The target is UreE from Dietzia, a urease accessory protein.

Target sequence: METFRTLIGHRFDAEIRKALSPHEDAGRIVRLTVPQAELGRKRFKAVDQDGIEYGIALPRNVTLRDGSVLDLTADRAVVIEARETEQLHLRARDAEGGIQLGWHAGHLHWKVRMAGEYVTVLMDGPREDYLVRIEQFLDSGLIEVVDSGARTDGAAVAVHEPHTHGDGEHSHTHGEEIGGGGAPGAGAHSHGAATAAAGAGR

The site centres on a target helix running from Ala95 to His107. Ile99 and Trp103 offer hydrophobic side chains, while Gly98, Gly102 and Gly106 leave room for close approach. Met114 lies on a neighbouring strand, followed by a loop carrying Glu117.

The binder is a helical minibinder of 72 residues, so every higher residue number below belongs to the target.

Starting sequence: GFDFFNEYNYYFYKEFHKYVYYLFQPQYGGTFDDFKDFMRRALKKFKEQYNLDYDYDDMLNFFFDELEDELQ

The two are predicted to dock like this:
């Protein structure tokens, strides 16, 4: 696995833009798609447009952004493309609902932000895969989804987004380890630990 | 057995207990001891629902102490 350890610069820097143009014209750009929430991490893996995996291991004083260039040679350029992290906004009915959601999300290794009665899930896969995992809480009314109405009808957005995630250690250590693919927290049913194997895997 | 601190993010569960305390206060009121009793009963239900055979008491006591210090 190839690993990038230095930041070359940004695609809009004058000399870099000039050097990038031939690679763009010739289709020699390696595009590493990185969720916006992961740009502050110094060590992680990213995948290019062809499914090839790369390592990123940057000095602590270096922060990536959309358009950051990690390699620039005669043969290719490697460019960061930031992706908006899709969010699922949930509301707990009460403290019991909050407990069930929190323990469940913890066992599934979801990346979440919590503020008051609201939980925001940072999704790294199809929304339906997340909804299926909390279907029993949705059906019982312990938890409700608010994000589609909130985004369309500004009234629910007035119930504050989890601003505290941006303040806190949670986003730095919560990790961006929401599993890809159709089974977020894939160990929930087959995990040997009793909590991860919870009601399903005993 | 399950080792909560070795398997899961410390900061996730620190925030989680604070989150539940926030939800608890307006709805139930009471002292911090009342909150601790509420949390213990709720986690006992969670263990029974998922048929878990391990003890959360050390984890709870650790985060209760941390939350109490933060609220002071």
């Amino acid at each position: 696995m190839e690993t990038f350890r230095t930041l070359i610069g940004h695609r809009f820097d004058a000399e870099i833009r000039k050097a990038l143009s031939p690679h763009e014209d010739a289709g020699r750009i390696v595009r590493l798609t990185v969720p916006q929430a992961e740009l502050g991490r110094k060590r992680f893996k990213a995948v290019d447009q062809d499914g090839i995996e790369y390592g990123i291991a940057l000095p602590r004083n270096v922060t990536l952004r959309d358009g950051s260039v990690l390699d620039l040679t005669a043969d290719r350029a490697v460019v960061i493309e930031a992706r908006e992290t899709e969010q699922l906004h949930l509301r707990a009915r009460d403290a019991e609902g909050g407990i069930q959601l929190g323990w469940h999300a913890g066992h599934l290794h979801w990346k979440v932000r919590m503020a008051g009665e609201y939980v925001t899930v940072l999704m790294d896969g199809p929304r339906e895969d997340y909804l299926v995992r909390i279907e029993q809480f949705l059906d019982s009314g312990l938890i409700e989804v608010v994000d589609s109405g909130a985004r369309t009808d500004g009234a629910a957005v007035a119930v504050h987004e989890p601003h505290t995630h941006g303040d806190g250690e949670h986003s730095h250590t919560h990790g961006e380890e929401i599993g890809g693919g159709g089974a977020p927290g894939a160990g929930a049913h087959s995990h040997g630990a009793a909590t991860a194997a919870a009601g399903a895997g005993r | 057995g399950f080792d909560f601190f070795n398997e899961y993010n410390y900061y996730f569960y620190k925030e989680f207990h604070k989150y539940v305390y926030y939800l608890f206060q307006p709805q139930y009121g009471g002292t911090f001891d009342d909150f601790k009793d509420f949390m213990r009963r709720a986690l006992k239900k969670f263990k029974e629902q998922y048929n878990l055979d391990y003890d959360y008491d050390d984890m709870l006591n650790f985060f209760f102490d941390e939350l109490e210090d933060e609220l002071q």

Each candidate changes the best design so far, called the template, and is compared with it. All structures and effects on binding are computed predictions, plausible perhaps, but not measured.

## Candidate 1: F12L

Binder Phe12, in helix 1, rests against target Gly102, Ala105, Gly106, Val112 and Met114. With F12L in place, the binder is predicted to underperform the template by a wide margin. No reliable bound arrangement emerges. Leucine is still hydrophobic, but it probably cannot cover this shallow patch as the flat ring does. Phe12 stays.

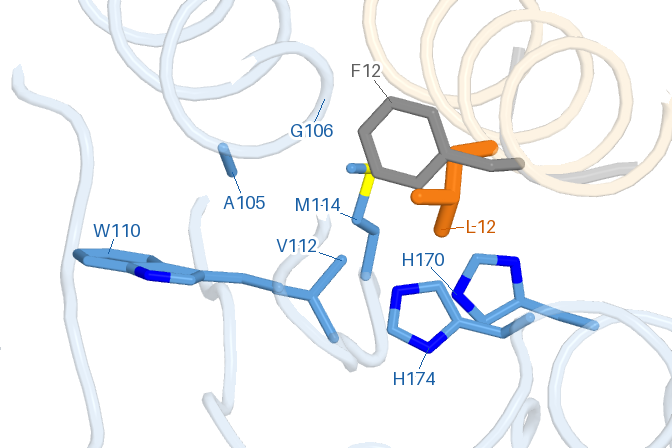
F12L, with the old side chain in gray, the new one in orange and target residues in blue, including Ala105, Gly106, Val112 and Met114. Each close-up shows one of several predicted models, with close polar atoms joined by dashes; the description keeps to bonds found in a majority of the models.

## Candidate 2: L52Y

Leu52 sits in a binder loop and has no consistent partner on the target. The predicted consequence of L52Y is greatly weakened binding. The binder can no longer be placed with confidence, so contacts offer no explanation. The larger, more polar ring may disturb the turn between helices 2 and 3. Leu52 is retained.

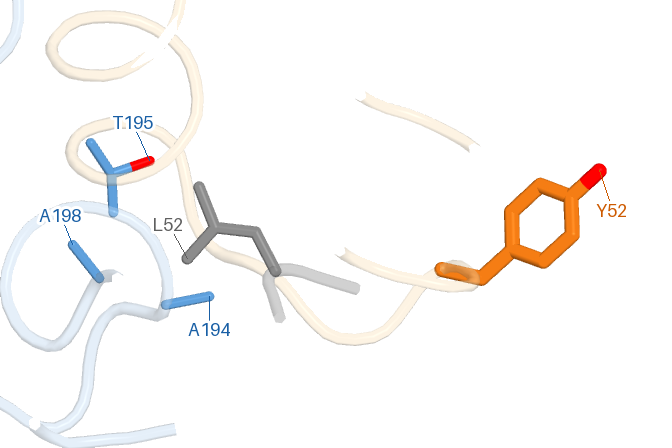
L52Y, shown with target Ala194, Thr195 and Ala198.

## Candidate 3: Y11F

This change removes the hydroxyl from binder Tyr11, a helix 1 residue without lasting target contact. Relative to the template, Y11F is expected to bind worse. Its position on the target is uncertain, and there is no lost Tyr11 contact to account for the decline. The template is unchanged.

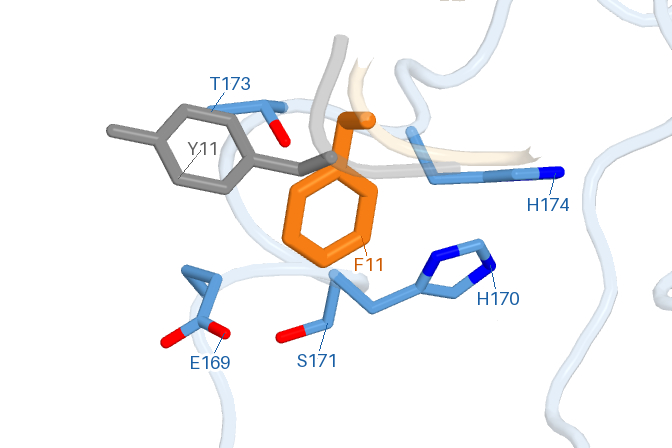
Y11F, shown with target Glu169, His170, Ser171, Thr173 and His174.

## Candidate 4: Q49K

Binder Gln49, in helix 2, only grazes target Gln100 and Gln136. With Q49K in place, the modelled binder falls far short of the template. It has no dependable binding geometry. A positive charge may be unwelcome here, though such faint original contacts hardly explain so large an effect. Gln49 stays.

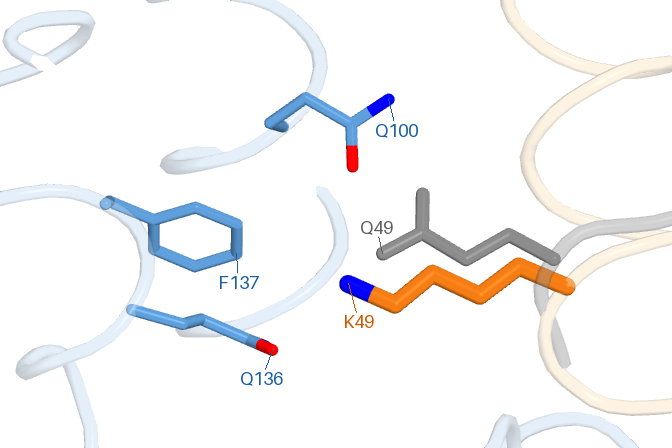
Q49K, shown with target Gln100, Gln136 and Phe137.

## Candidate 5: P26R

Pro26 lies late in binder helix 1 and makes no sustained contact with the target. The predicted consequence of P26R is greatly strengthened binding.

Arg26 forms a salt bridge with target Glu117, and the binder settles differently. Binder Tyr8 now meets target Trp110, Tyr22 meets Glu117 and Tyr54 meets Trp103, while Tyr19 leaves Gly116. The long, positive side chain plausibly secures this end of the helix to the acidic loop. Removing proline, which cannot donate a backbone hydrogen bond, may also steady the helix, and this candidate cannot separate the two effects. P26R is carried into the template.

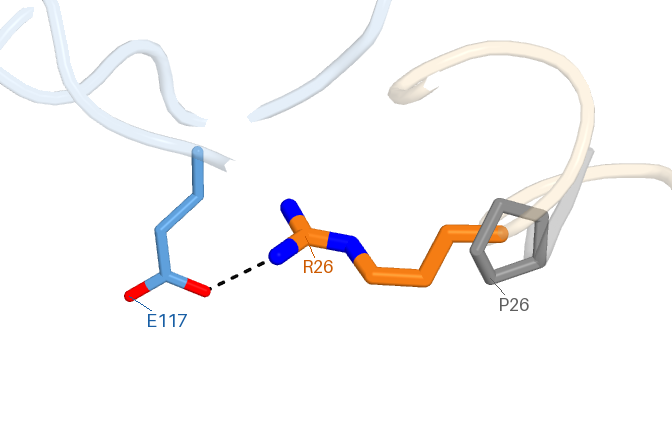
P26R, shown with target Glu117.

## Candidate 6: Y19F

Binder Tyr19, in helix 1, lies against target Gly98, Met114, Glu117 and Val119. Relative to the template, Y19F is expected to bind about the same.

Phe19 keeps those partners and adds Gly116. As the binder shifts, its Leu23 reaches target Asp94 and Arg26 leans on Glu117, while Leu43 parts from Ile99 and Tyr54 from Trp103. The ring appears to do the work here, with the hydroxyl dispensable. The template keeps Tyr19.

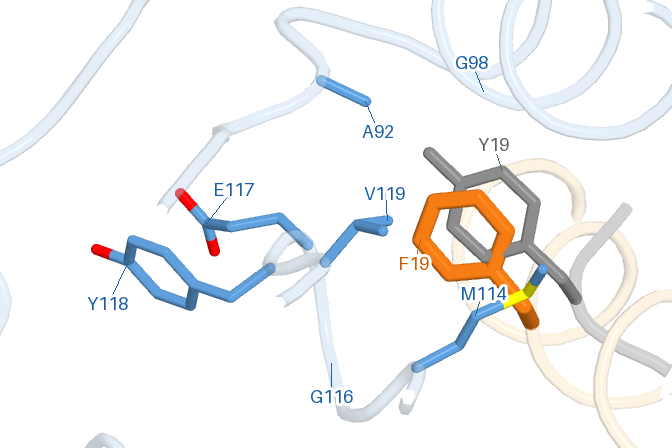
Y19F among target residues including Gly98, Met114, Gly116, Glu117 and Val119.

## Candidate 7: F4W

Phe4, in the binder's N-terminal loop, touches target Trp103 in the starting design but has no regular partner in the present template. With F4W in place, the binder is predicted to roughly match the template.

Trp4 finds no partner either. Elsewhere, binder Glu15 gains target Met114, Tyr8 loses its packing against His109 and Trp110, and Phe12 loses Gly102. A larger ring presumably adds little where it does not engage the target. The change is not kept.

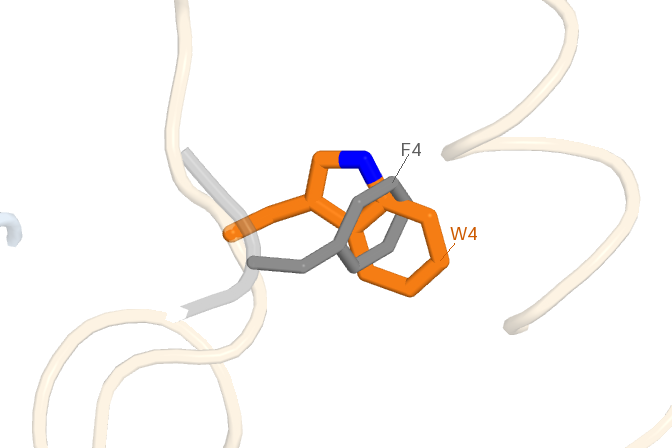
F4W, with no target residue near enough to be drawn.

## Candidate 8: F5D

Binder Phe5, in the same loop, also lacks a persistent target contact. The computed consequence of F5D is essentially preserved binding. The binder moves, but Asp5 remains unengaged. Tolerance of a small acid in place of a large ring suggests that this template asks little of the position. Phe5 remains.

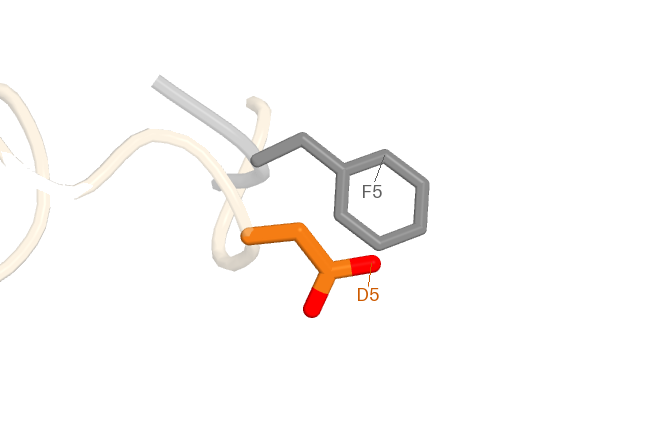
F5D, with no target residue within drawing range.

## Candidate 9: F16H

Binder Phe16, midway along helix 1, covers target Ile99, Gly102 and Met114. Relative to the template, F16H is predicted to bind worse.

His16 keeps these neighbours and adds a hydrogen bond to the backbone of target Gly98. In the shifted complex, binder Tyr19 bonds to the Glu117 backbone and Leu23 touches Asp94, while Tyr54 leaves Trp103. The new hydrogen bonds probably fail to repay the cost of taking a polar ring out of water and setting it on a hydrophobic surface. Phe16 stays.

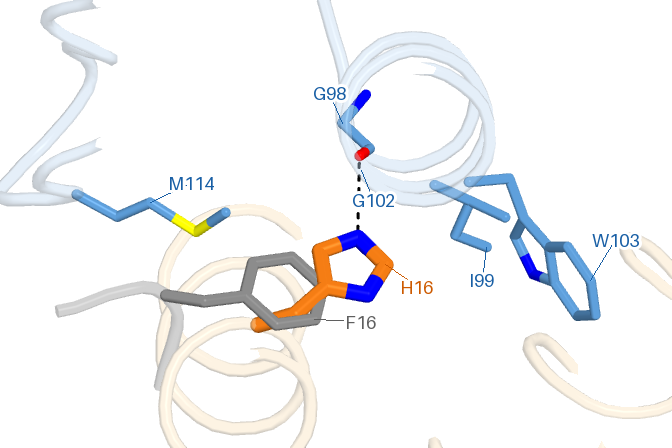
F16H, shown with target Gly98, Ile99, Gly102, Trp103 and Met114.

## Candidate 10: F38N

From helix 2, binder Phe38 presses against target Ala95, Glu96 and Ile99. With F38N in place, the binder is expected to underperform the template.

Asn38 merely brushes Ile99. The binder also repositions, separating its Leu43 from target Ile99 and its Tyr54 from Trp103. A short, polar amide likely leaves the start of the target helix poorly covered. Phe38 is retained.

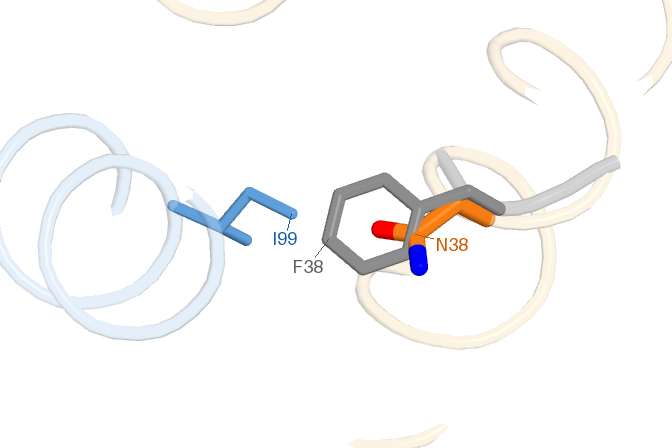
F38N, shown with target Ile99.

## Candidate 11: Y11M

Binder Tyr11 still has no stable contact with the target. The predicted consequence of Y11M is binding preserved at about the same level.

Met11 reaches target Val157 and, as the binder shifts, Tyr19 regains Gly116. Binder Tyr8 loses its hold on His109 and Trp110, so gains and losses may cancel. Neither the ring nor the hydroxyl at position 11 seems essential here. Y11F belongs to a template without Arg26, and its decline remains unexplained. Tyr11 stays.

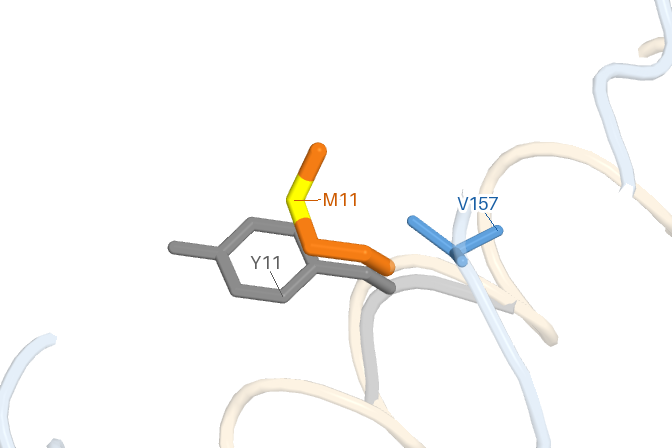
Y11M, shown with target Val157.

## Candidate 12: F46L

Binder Phe46, in helix 2, contacts target Gln100, Trp103 and His104. Relative to the template, F46L is predicted to bind better.

Leu46 touches only Trp103, and the binder reseats. In helix 1, Tyr19 gains target Gly116 and a hydrogen bond to the Glu117 backbone, and Leu23 gains Asp94. Binder Leu43 leaves Ile99, while Tyr54 and Tyr56 lose their packing against Trp103. The smaller side chain may fit more comfortably beside the bulky tryptophan and let helix 1 sit better. F46L joins P26R in the template.

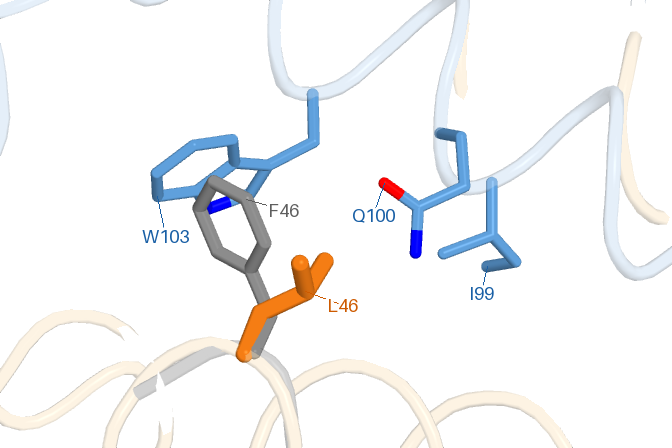
F46L, shown with target Ile99, Gln100 and Trp103.

## Candidate 13: E7D

Binder Glu7, early in helix 1, has no fixed target partner. With E7D in place, the modelled binder is about level with the template. Its placement shifts, but Asp7 likewise makes no lasting contact. Shortening an unengaged side chain while keeping its charge probably matters little. Glu7 remains.

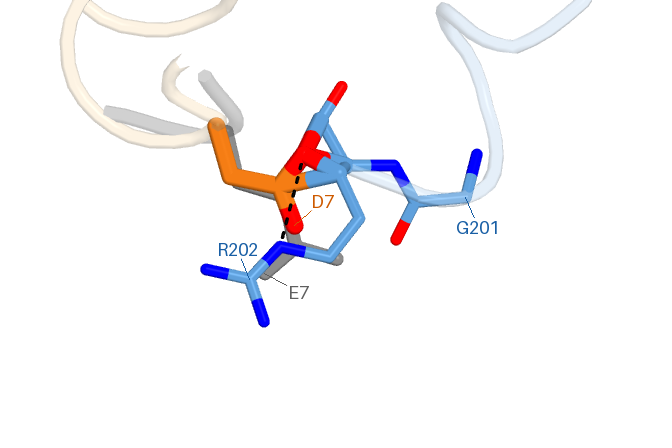
E7D, shown with target Gly201 and Arg202.

## Candidate 14: Y8D

Binder Tyr8, in helix 1, lies against target His109 and Trp110 and hydrogen bonds to the backbones of Ala105 and Trp110. The computed consequence of Y8D is roughly preserved binding.

Asp8 contacts target His160 instead. Binder Phe2 and Asn9 move against Val159, and Asn9 bonds to the His160 backbone. Meanwhile, binder Phe12 loses Gly102 and Ala105, and Leu23 loses Asp94. The alternative contacts may compensate, which would explain why a well-connected tyrosine is replaceable. The template keeps Tyr8.

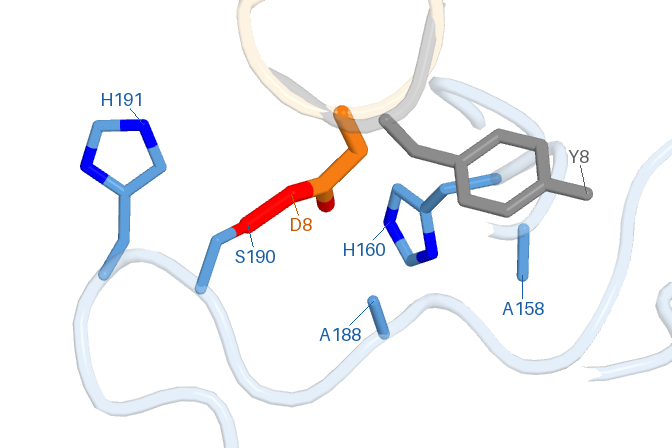
Y8D, shown with target Ala158, His160, Ala188, Ser190 and His191.

## Candidate 15: N51G

Asn51, in the loop after binder helix 2, does not consistently touch the target. Relative to the template, N51G is expected to bind about the same. Gly51 is similarly unengaged, and a shift costs binder Phe16 its packing with target Trp103 and Tyr56 its hydrogen bond to that residue. The loop apparently tolerates losing this side chain. The change is not carried forward.

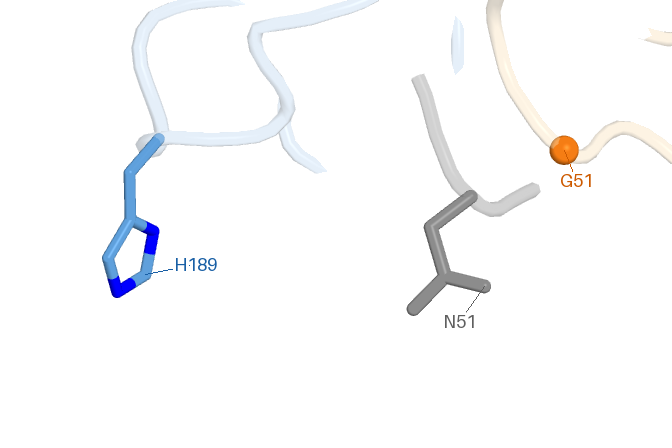
N51G, shown with target His189.

## The resulting design

The best design overall is candidate 12, P26R/F46L. It is predicted to bind far better than the start, and its interface is modelled with confidence.

Final sequence: GFDFFNEYNYYFYKEFHKYVYYLFQRQYGGTFDDFKDFMRRALKKLKEQYNLDYDYDDMLNFFFDELEDELQ

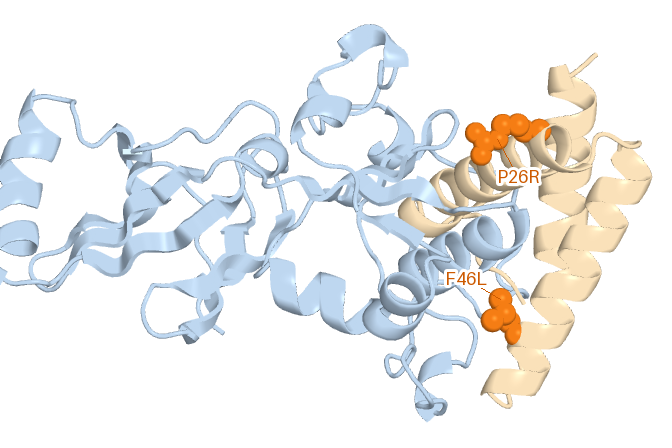
The whole final complex, with the target in pale blue, the binder in pale orange and the P26R/F46L side chains as orange spheres.

## What this target wants

The predictions favor a row of aromatic rings on binder helix 1, laid over the target's glycine-rich helix face and Met114. Phenylalanine is preferred to leucine at position 12 and to histidine at 16, while either tyrosine or phenylalanine serves at 19. Toward the end of that helix, they favor arginine at 26, within reach of target Glu117.

On helix 2, they favor hydrophobic side chains sized to their surroundings: phenylalanine at 38 over target Ala95 and Ile99, but the smaller leucine at 46 beside Trp103. Binder positions 4, 5, 7, 8 and 51 accept the changes tried without clear gain, as does 11 with methionine.

The predictions argue against shrinking Phe12 or putting polar residues at 16 and 38, even when a new hydrogen bond appears. They also disfavor L52Y, Q49K and Y11F in the starting design, so a residue with little target contact cannot be assumed safe to change.